The site on this target is crowded with charge. Arginines and glutamates alternate along a helix, with tyrosines from a neighboring strand beside them. A binder has to pair its acids with the arginines, keep like charges apart, and still find surface for its rings.

The target is excinuclease ABC subunit C from Bacteroidota, possibly one domain of it; the protein takes part in bacterial DNA repair. The binder is an antibody Fv. Nothing here was measured in a lab: the structures were computed, and each effect was called from a prediction model's own scoring of the interface.

Target sequence: MEYVVYILFSEKLNKYYVGYTNDLSERIERHNTSRSKYTSRGIPWKLLKVYPCKDRSEAVQLEKVIKGKGARRYMEDKK
Starting design, heavy chain then light chain: VH: EVKLEESGGGLVQPGGSMKLSCVASGFDIDQYYMNWVRQSPEKGLDWVAEIDDEFDEYVTHYAESVKGRFTISRDDSKNSVYLQMNNLRPEDTGIYYCTPLSWSRAYWGQGTLVTVSA VL: DVVMTQTPLSLPVSLGDQASISCRSSQSLLSSFGINVLHWFLQKPGQSPKLLIYKASNRASGVPERFSGSGSGTDFTLKISRVEAEDLGVYFCSQVLHSPRTFGGGTKLEIK

Computed backbone of the complex, before any changes:
């Protein structure tokens, strides 16, 4: 399975979301059609960055790194 | 090897209760919305309930015909999905499947038969 | 709810024939990314459904090239170029874009 780590941004909430998935288009569609209490508040979620991973283990580890460092900082450092 | 194993079906009288279980192996359900879908000769394949994943806060959704009577739940640590069915009716009879029904993956188990009859 | 209409309900064929099954939806199945989120399943006698085609045209792993899917928006077609005995069963279309997920009534592929 091909996995990616992705970073979304909500201008409405001024917040980043970091996640991983094996189907990015479906995941973004879910975020932007979500009926959940917190996710729906941030619609529309804009895709900022995608990092390909070879498997789920790599994606989980990269997600942790990005969350620990902070999404904005991580993206700036990888420029 | 991907596997979904539904269990807990059987014969029950109208008004009765039953709890179905589904255990997944070969993949982690934590990335998927999980669904119960039932099949009968009269109605074909008939969506019953959905529970979202952690990223969408585990929100639940139900077919109108089962709302208030059925409760879907999940335990990602056990890779399992459940369906509590109360106040069962003859029209609830069918084979019940648990399935992710994602955009690129749709796995089905063998199903578990629920028969609601006097 | 999105209504899925399959035709025909029964499709008798001889082995080696081409078969064509139609699926129509009451709403567009194009996602915001331009992806048609329509699946085809085969349910062989005594078995549960198995994914054949996902996203209208992509064959699932292990599915022979004689199966092809096409269509967009509200009109979709499954074709089998040369029917084999292992292809017999009931074919279902399903949409997984809109809530709730909905299914066609099925098409039984059988030997005449």
């Amino acid at each position: 399975m091909e996995y990616v780590v992705y970073i979304l941004f909500s201008e409405k909430l001024n917040k980043y979301y970091v996640g991983y998935t094996n189907d990015l288009s479906e995941r973004i569609e879910r975020h932007n059609t979500s009926r959940s209490k917190y996710t729906s508040r941030g619609i529309p979620w804009k895709l900022l960055k995608v990092y390909p991973c070879k498997d789920r283990s790599e994606a989980v580890q990269l997600e942790k790194v990005i969350k620990g460092k902070g999404a904005r900082r991580y993206m700036e450092d990888k420029k | 090897e991907v596997k979904l194993e539904e269990s807990g079906g059987g014969l029950v009288q109208p008004g009765g209760s039953m709890k179905l279980s589904c255990v997944a192996s070969g993949f982690d359900i934590d990335q998927y919305y999980m669904n119960w879908v039932r099949q009968s000769p009269e109605k074909g394949l008939d969506w019953v309930a959905e529970i979202d994943d952690e990223f969408d806060e585990y929100v639940t959704h139900y077919a109108e015909s089962v709302k208030g009577r059925f409760t879907i739940s999940r335990d990602d640590s056990k890779n399992s999905v459940y369906l509590q069915m109360n106040n069962l009716r003859p029209e609830d009879t069918g084979i019940y499947y648990c399935t992710p029904l994602s955009w690129s993956r749709a796995y089905w188990g063998q199903g578990t038969l629920v028969t609601v009859s006097a | 709810d999105v209504v899925m209409t399959q035709t025909p309900l029964s499709l008798p064929v001889s082995l080696g024939d081409q078969a064509s099954i139609s699926c129509r939806s009451s709403q567009s199945l194009l996602s915001s990314f331009g992806i048609n989120v329509l699946h085809w399943f085969l349910q062989k006698p005594g078995q549960s459904p198995k994914l054949l085609i996902y996203k209208a045209s992509n064959r699932a792993s292990g599915v022979p090239e004689r199966f092809s899917g096409s269509g967009s928006g509200t009109d979709f077609t499954l074709k089998i170029s040369r029917v084999e005995a292992e292809d017999l069963g009931v074919y279902f279309c399903s949409q997984v874009l809109h809530s709730p997920r909905t299914f066609g009534g099925g098409t039984k592929l059988e030997i005449k």

Residues are numbered sequentially along each chain, not by an antibody scheme. On the target, R27, R30 and R56 supplied positive charge, E26 and E29 negative charge, and Y17 and Y20 aromatic surface. In the starting design, heavy-chain D28 and D30 formed salt bridges with target R56, and heavy-chain D53 formed one with target R27. Heavy-chain W103 lay against target S25, E26 and E29, near light-chain S32 and F33.

## Design 1

The swaps were heavy-chain Y33->R/S104->D. In the first heavy-chain loop, Y33 lay against target R30; in the third, S104 hydrogen-bonded to target D23. Predicted binding was unchanged, and the starting design stayed the best design so far. Both new side chains sat near like charge, R33 by target R35 and D104 by target D23. A new salt bridge from heavy-chain E50 to target R35 may have offset some of that repulsion.

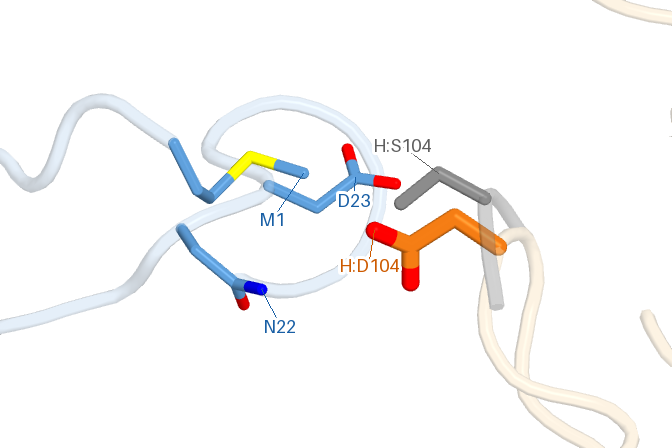
Heavy-chain S104->D near target M1, N22 and D23, with the old side chain gray, the new one orange and the target's residues blue. Each close-up shows one of several predicted models, with close polar atoms joined by dashes; only those that persist from model to model count as bonds in the text.

## Design 2

The second heavy-chain loop took F55->W/D56->E. F55 had rested on target Y17, Y20 and R27, while D56 hydrogen-bonded to target S34. The pair is predicted to be harmless, no better and no worse, so it was not carried forward. W55 kept all three of its predecessor's contacts, and E56 held target S34 while adding a hydrogen bond to target H31. Ring replaced ring and acid replaced acid, which probably explains the small effect.

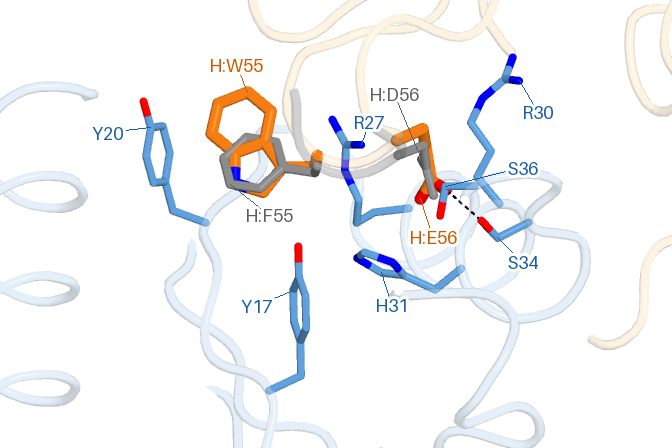
Heavy-chain F55->W/D56->E among target Y17, Y20, R27, R30, H31, S34 and S36.

## Design 3

Here heavy-chain Y33->W/S104->Y joined light-chain S31->R. Y33 touched target R30, S104 hydrogen-bonded to target D23, and light-chain S31, in the first light-chain loop, only grazed target E29. This design ranked far lower and was dropped. The model gave no pose firm enough to read new contacts from. Y is much bulkier than S at 104 and may have crowded the site, but the three swaps cannot be separated.

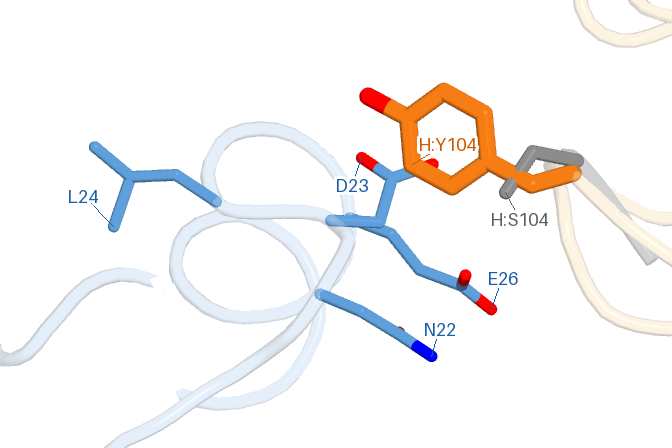
Heavy-chain S104->Y, laid onto the earlier design's pose, near target N22, D23, L24 and E26.

## Design 4

Heavy-chain D56->I was paired with light-chain F33->S. D56 hydrogen-bonded to target S34, and F33 lay against target S25 and I28. Predicted binding was unchanged, and the best design so far stood. I56 made only slight contact with target R30 and T39, and S33 little more with target S25 and E29. Elsewhere, heavy-chain R105 gained a salt bridge with target E2, which may have helped make up the difference.

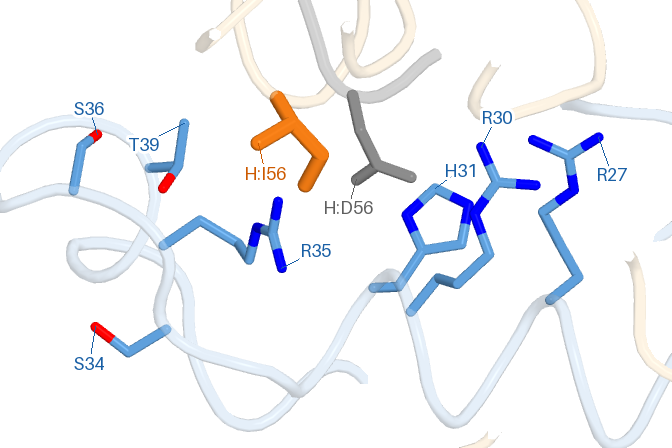
Heavy-chain D56->I near target R27, R30, H31, S34, R35, S36 and T39.

## Design 5

The swaps were heavy-chain Y33->Q and light-chain S31->Y/S32->T. Y33 lay against target R30 and light-chain S31 made faint contact with target E29. Light-chain S32 bound that same E29 twice, through its backbone and its side chain. Together they are predicted to be strongly harmful, and none was kept. Without a trustworthy pose, the contacts do not explain the drop or show which swap mattered most.

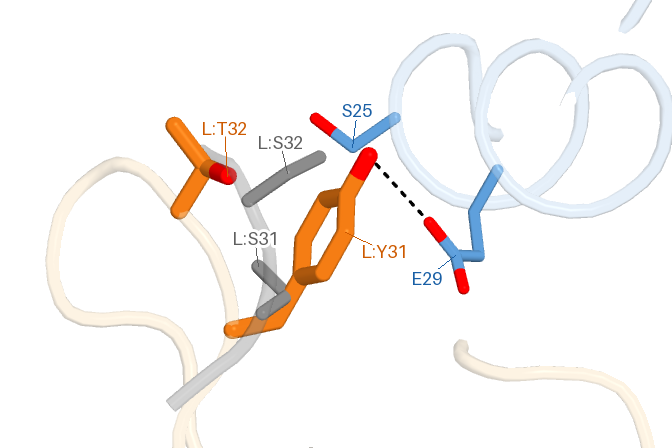
Light-chain S31->Y/S32->T near target S25 and E29.

## Design 6

This design combined heavy-chain D53->G with light-chain F33->P. D53 made a salt bridge with target R27; F33 covered target S25 and I28. It ranked level with the best design so far, which was retained. G53 had no lasting contact with the target, and P33 touched S25 and E29 only lightly. Heavy-chain D30 gained a hydrogen bond to target Y20, which may have compensated in part for the lost salt bridge.

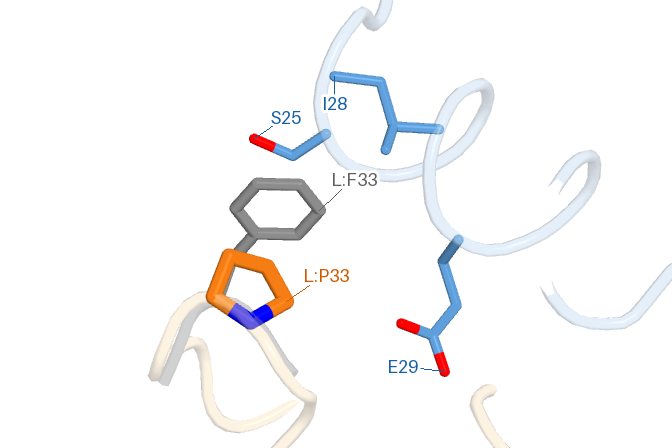
Light-chain F33->P near target S25, I28 and E29.

## Design 7

Three swaps came together: heavy-chain E57->I/S102->R and light-chain S32->F. E57 hydrogen-bonded to target S36 and to the backbone of K37, Y38 and T39. S102 just reached target E26, and light-chain S32 held target E29. Predicted binding was plainly reduced, and the swaps were discarded. R102 did gain a salt bridge with target E26, but I57 kept only packing against Y38 and T39, and F32 only its backbone hydrogen bond. Neither I nor F has a side chain that can hydrogen-bond, a likely part of the loss.

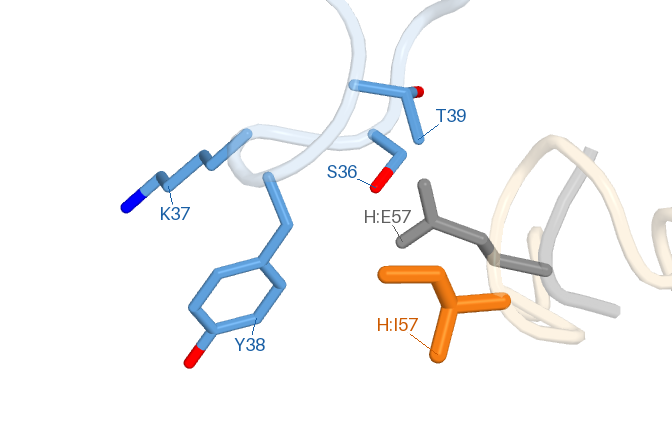
Heavy-chain E57->I near target S36, K37, Y38 and T39.

## Design 8

Heavy-chain Q31->N/S102->T met light-chain S32->D. Q31 lay on target Y20 and used its backbone to hydrogen-bond to R27; S102 brushed target E26; light-chain S32 hydrogen-bonded to target E29. The trio is predicted to diminish binding severely, so the best design so far was unchanged. No new contacts could be read with confidence. D32 would set a negative charge near negative E29, one plausible contributor among three.

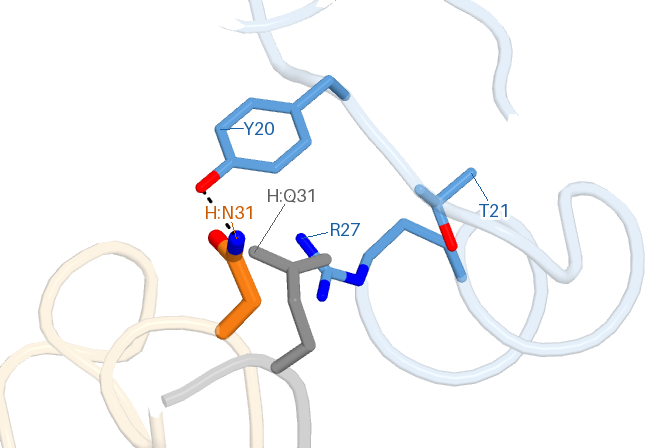
Heavy-chain Q31->N near target Y20, T21 and R27.

## Design 9

Both swaps fell in the third heavy-chain loop: S102->L/S104->F. S102 had slight contact with target E26, and S104 hydrogen-bonded to target D23. The design ranked far lower and was set aside. Again the pose was too uncertain to interpret. Both replacements are larger and greasier than S, and F cannot replace the hydrogen bond to D23, so poor fit is a reasonable guess.

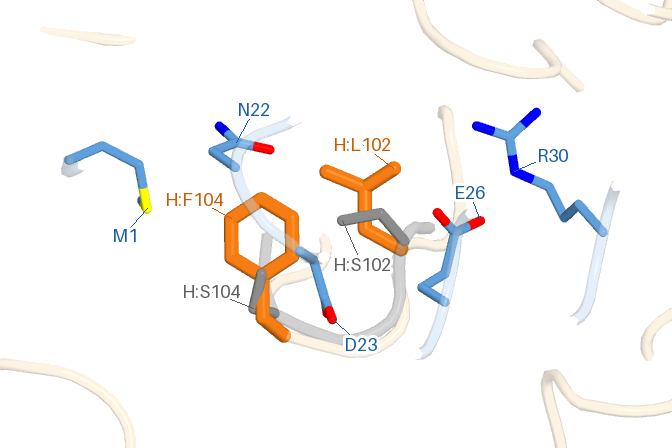
Heavy-chain S104->F/S102->L near target M1, N22, D23, E26 and R30.

## Design 10

The swaps were heavy-chain F55->K/S102->F and light-chain S31->G. F55 rested on target Y17, Y20 and R27, whereas S102 and light-chain S31 had only marginal contacts, with target E26 and E29 respectively. Predicted binding was plainly reduced, and nothing was carried forward. The new contacts were unresolved. K55 would bring positive charge toward target R27, which may have hurt, though the other swaps could share the blame.

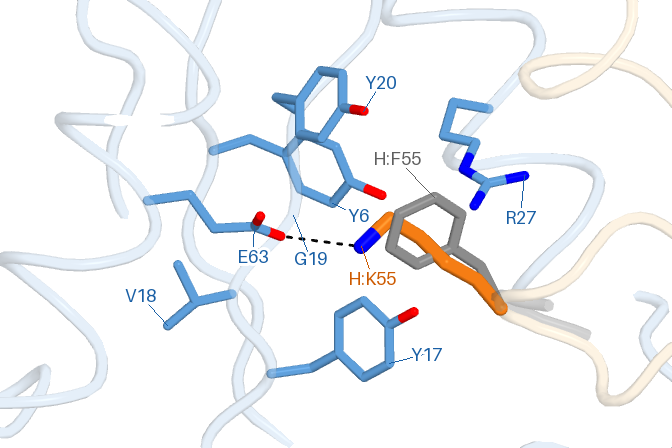
Heavy-chain F55->K near target Y6, Y17, V18, G19, Y20, R27 and E63.

## Design 11

Heavy-chain Y33->V/D53->Y changed the first and second loops. Y33 lay against target R30, and D53 formed a salt bridge with target R27. This pair is predicted to boost binding, by a plain margin, and it became the best design so far. V33 still rested on target R30, while Y53 found no steady partner. Nearby, heavy-chain D52 gained a salt bridge with target R30, and its opposite charge may account for some of the gain.

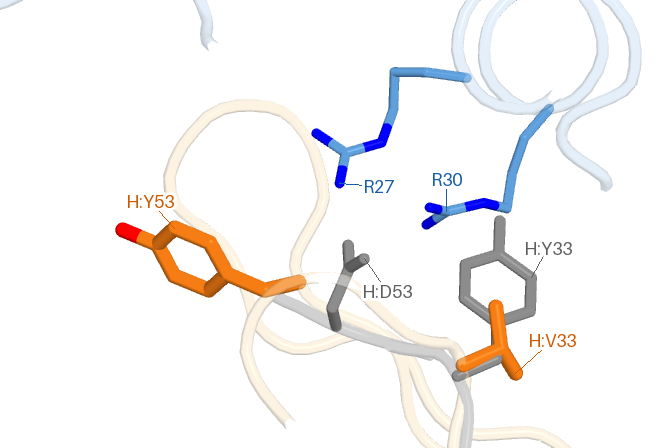
Heavy-chain Y33->V/D53->Y near target R27 and R30.

## Design 12

Starting now from V33 and Y53, this design added heavy-chain E57->G and light-chain F33->N. E57 lay against target Y38, and F33 against target S25 and I28. Predicted binding was unchanged, and the two swaps were left out. G57 touched nothing steadily, N33 had weak contact with S25, I28 and E29, and the whole pose shifted. Heavy-chain Y53 gained a hydrogen bond to target R27, perhaps balancing some of the losses.

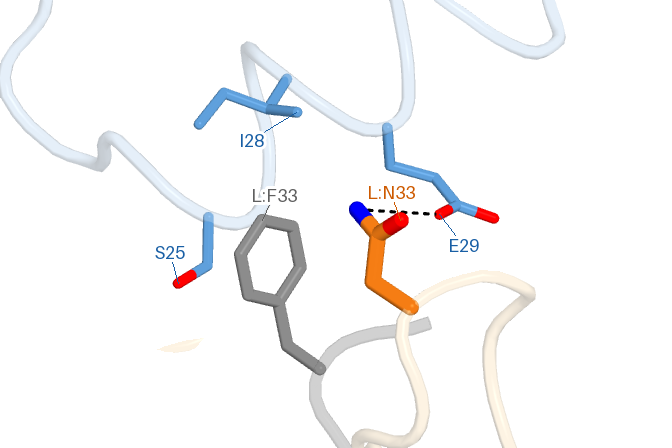
Light-chain F33->N near target S25, I28 and E29.

## Design 13

Heavy-chain F55->Y was combined with light-chain S31->R/F33->L. F55 now contacted target Y17, H31, T39 and W45; light-chain S31 skimmed target E29, and F33 covered S25 and I28. The combination is predicted to be very harmful and was rejected. Y55 kept Y17 and picked up Y38, and R31 formed a salt bridge with target E29. However, L33 lost steady contact, and light-chain S32 lost its backbone hydrogen bond to E29. These losses may have outweighed the new charge pair.

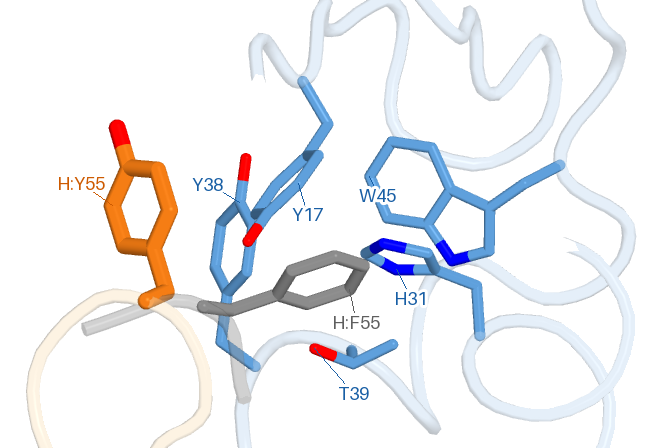
Heavy-chain F55->Y near target Y17, H31, Y38, T39 and W45.

## Design 14

Three heavy-chain swaps were made: D30->I/Q31->R/F55->S. D30 paired with target R56 and hydrogen-bonded to Y20. Q31 lay on target Y3 and Y20 and hydrogen-bonded to R27 and R30. F55 touched target Y17, H31, T39 and W45. Predicted binding was plainly improved, and all three swaps were carried forward. I30 rested on target R56, and R31 kept Y3 and Y20 while its side chain hydrogen-bonded to the backbone of Y20. S55 made no steady contact. The pose shifted, and heavy-chain E50 and D52 formed salt bridges with target R30 and R27, a likely source of support.

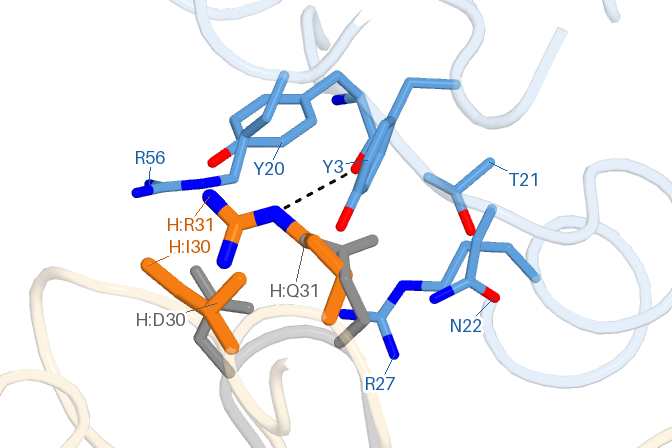
Heavy-chain Q31->R/D30->I near target Y3, Y20, T21, N22, R27 and R56.

## Design 15

The swaps were heavy-chain R31->W/V33->K/W103->Y. R31 lay on target Y3 and Y20, V33 on R30, and W103 on S25, E26 and E29, with a backbone hydrogen bond to E26. The design ranked far lower, leaving the previous best in place. No reliable pose emerged. K33 would put positive charge near target R30, but R at 33 had been harmless in Design 1, so charge alone is not a sufficient explanation.

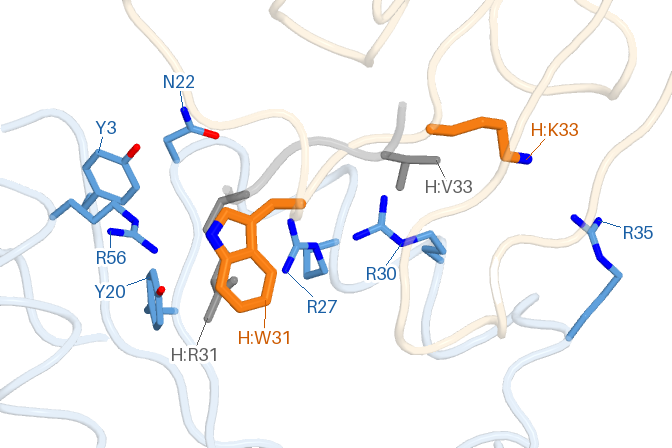
Heavy-chain R31->W/V33->K near target Y3, Y20, N22, R27, R30, R35 and R56.

## The overall best

Design 14 finished first, and is predicted to bind far better than the starting design. It carried heavy-chain I30, R31, V33, Y53 and S55. Its modelled interface is only moderately confident.

Final design, heavy chain then light chain: VH: EVKLEESGGGLVQPGGSMKLSCVASGFDIIRYVMNWVRQSPEKGLDWVAEIDYESDEYVTHYAESVKGRFTISRDDSKNSVYLQMNNLRPEDTGIYYCTPLSWSRAYWGQGTLVTVSA VL: DVVMTQTPLSLPVSLGDQASISCRSSQSLLSSFGINVLHWFLQKPGQSPKLLIYKASNRASGVPERFSGSGSGTDFTLKISRVEAEDLGVYFCSQVLHSPRTFGGGTKLEIK

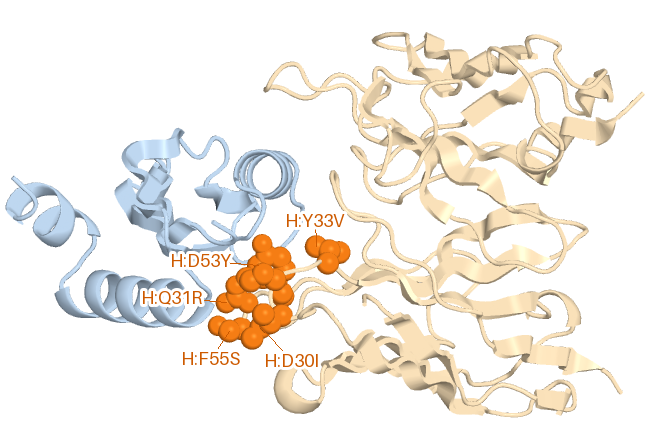
The whole final complex, target pale blue and binder pale orange, with side chains that differ from the start as orange spheres.

## What this target wants from a binder

The predictions favor acids in the second heavy-chain loop facing the target's arginines. In the final model, heavy-chain E50, D52 and E54 did this work against R27 and R30. Not every acid was essential: losing D53 or E57 was harmless in at least one pairing.

At heavy-chain 33, compact, uncharged V was part of a gain, while W, Q and K appeared only in designs that fell sharply. At 31, R reached both Y3 and Y20 and belonged to the best set; N and W came with large losses. Position 55 did not need a ring, since S was part of that set, but K is best avoided there.

Small side chains look safest at heavy-chain 102 and 104. Every replacement of S102 came with a loss, as did bulky rings at 104, though always alongside other swaps. Heavy-chain W103 is worth keeping for its broad contact with S25, E26 and E29; its only replacement was in a failed trio.

On the light chain, the predictions favor keeping S31 and S32, the latter for its hydrogen bonds to E29. F33 was more forgiving: S, P and N were each harmless in a pair, and only L came with a loss. Since no swap was ever tried alone, these preferences remain provisional.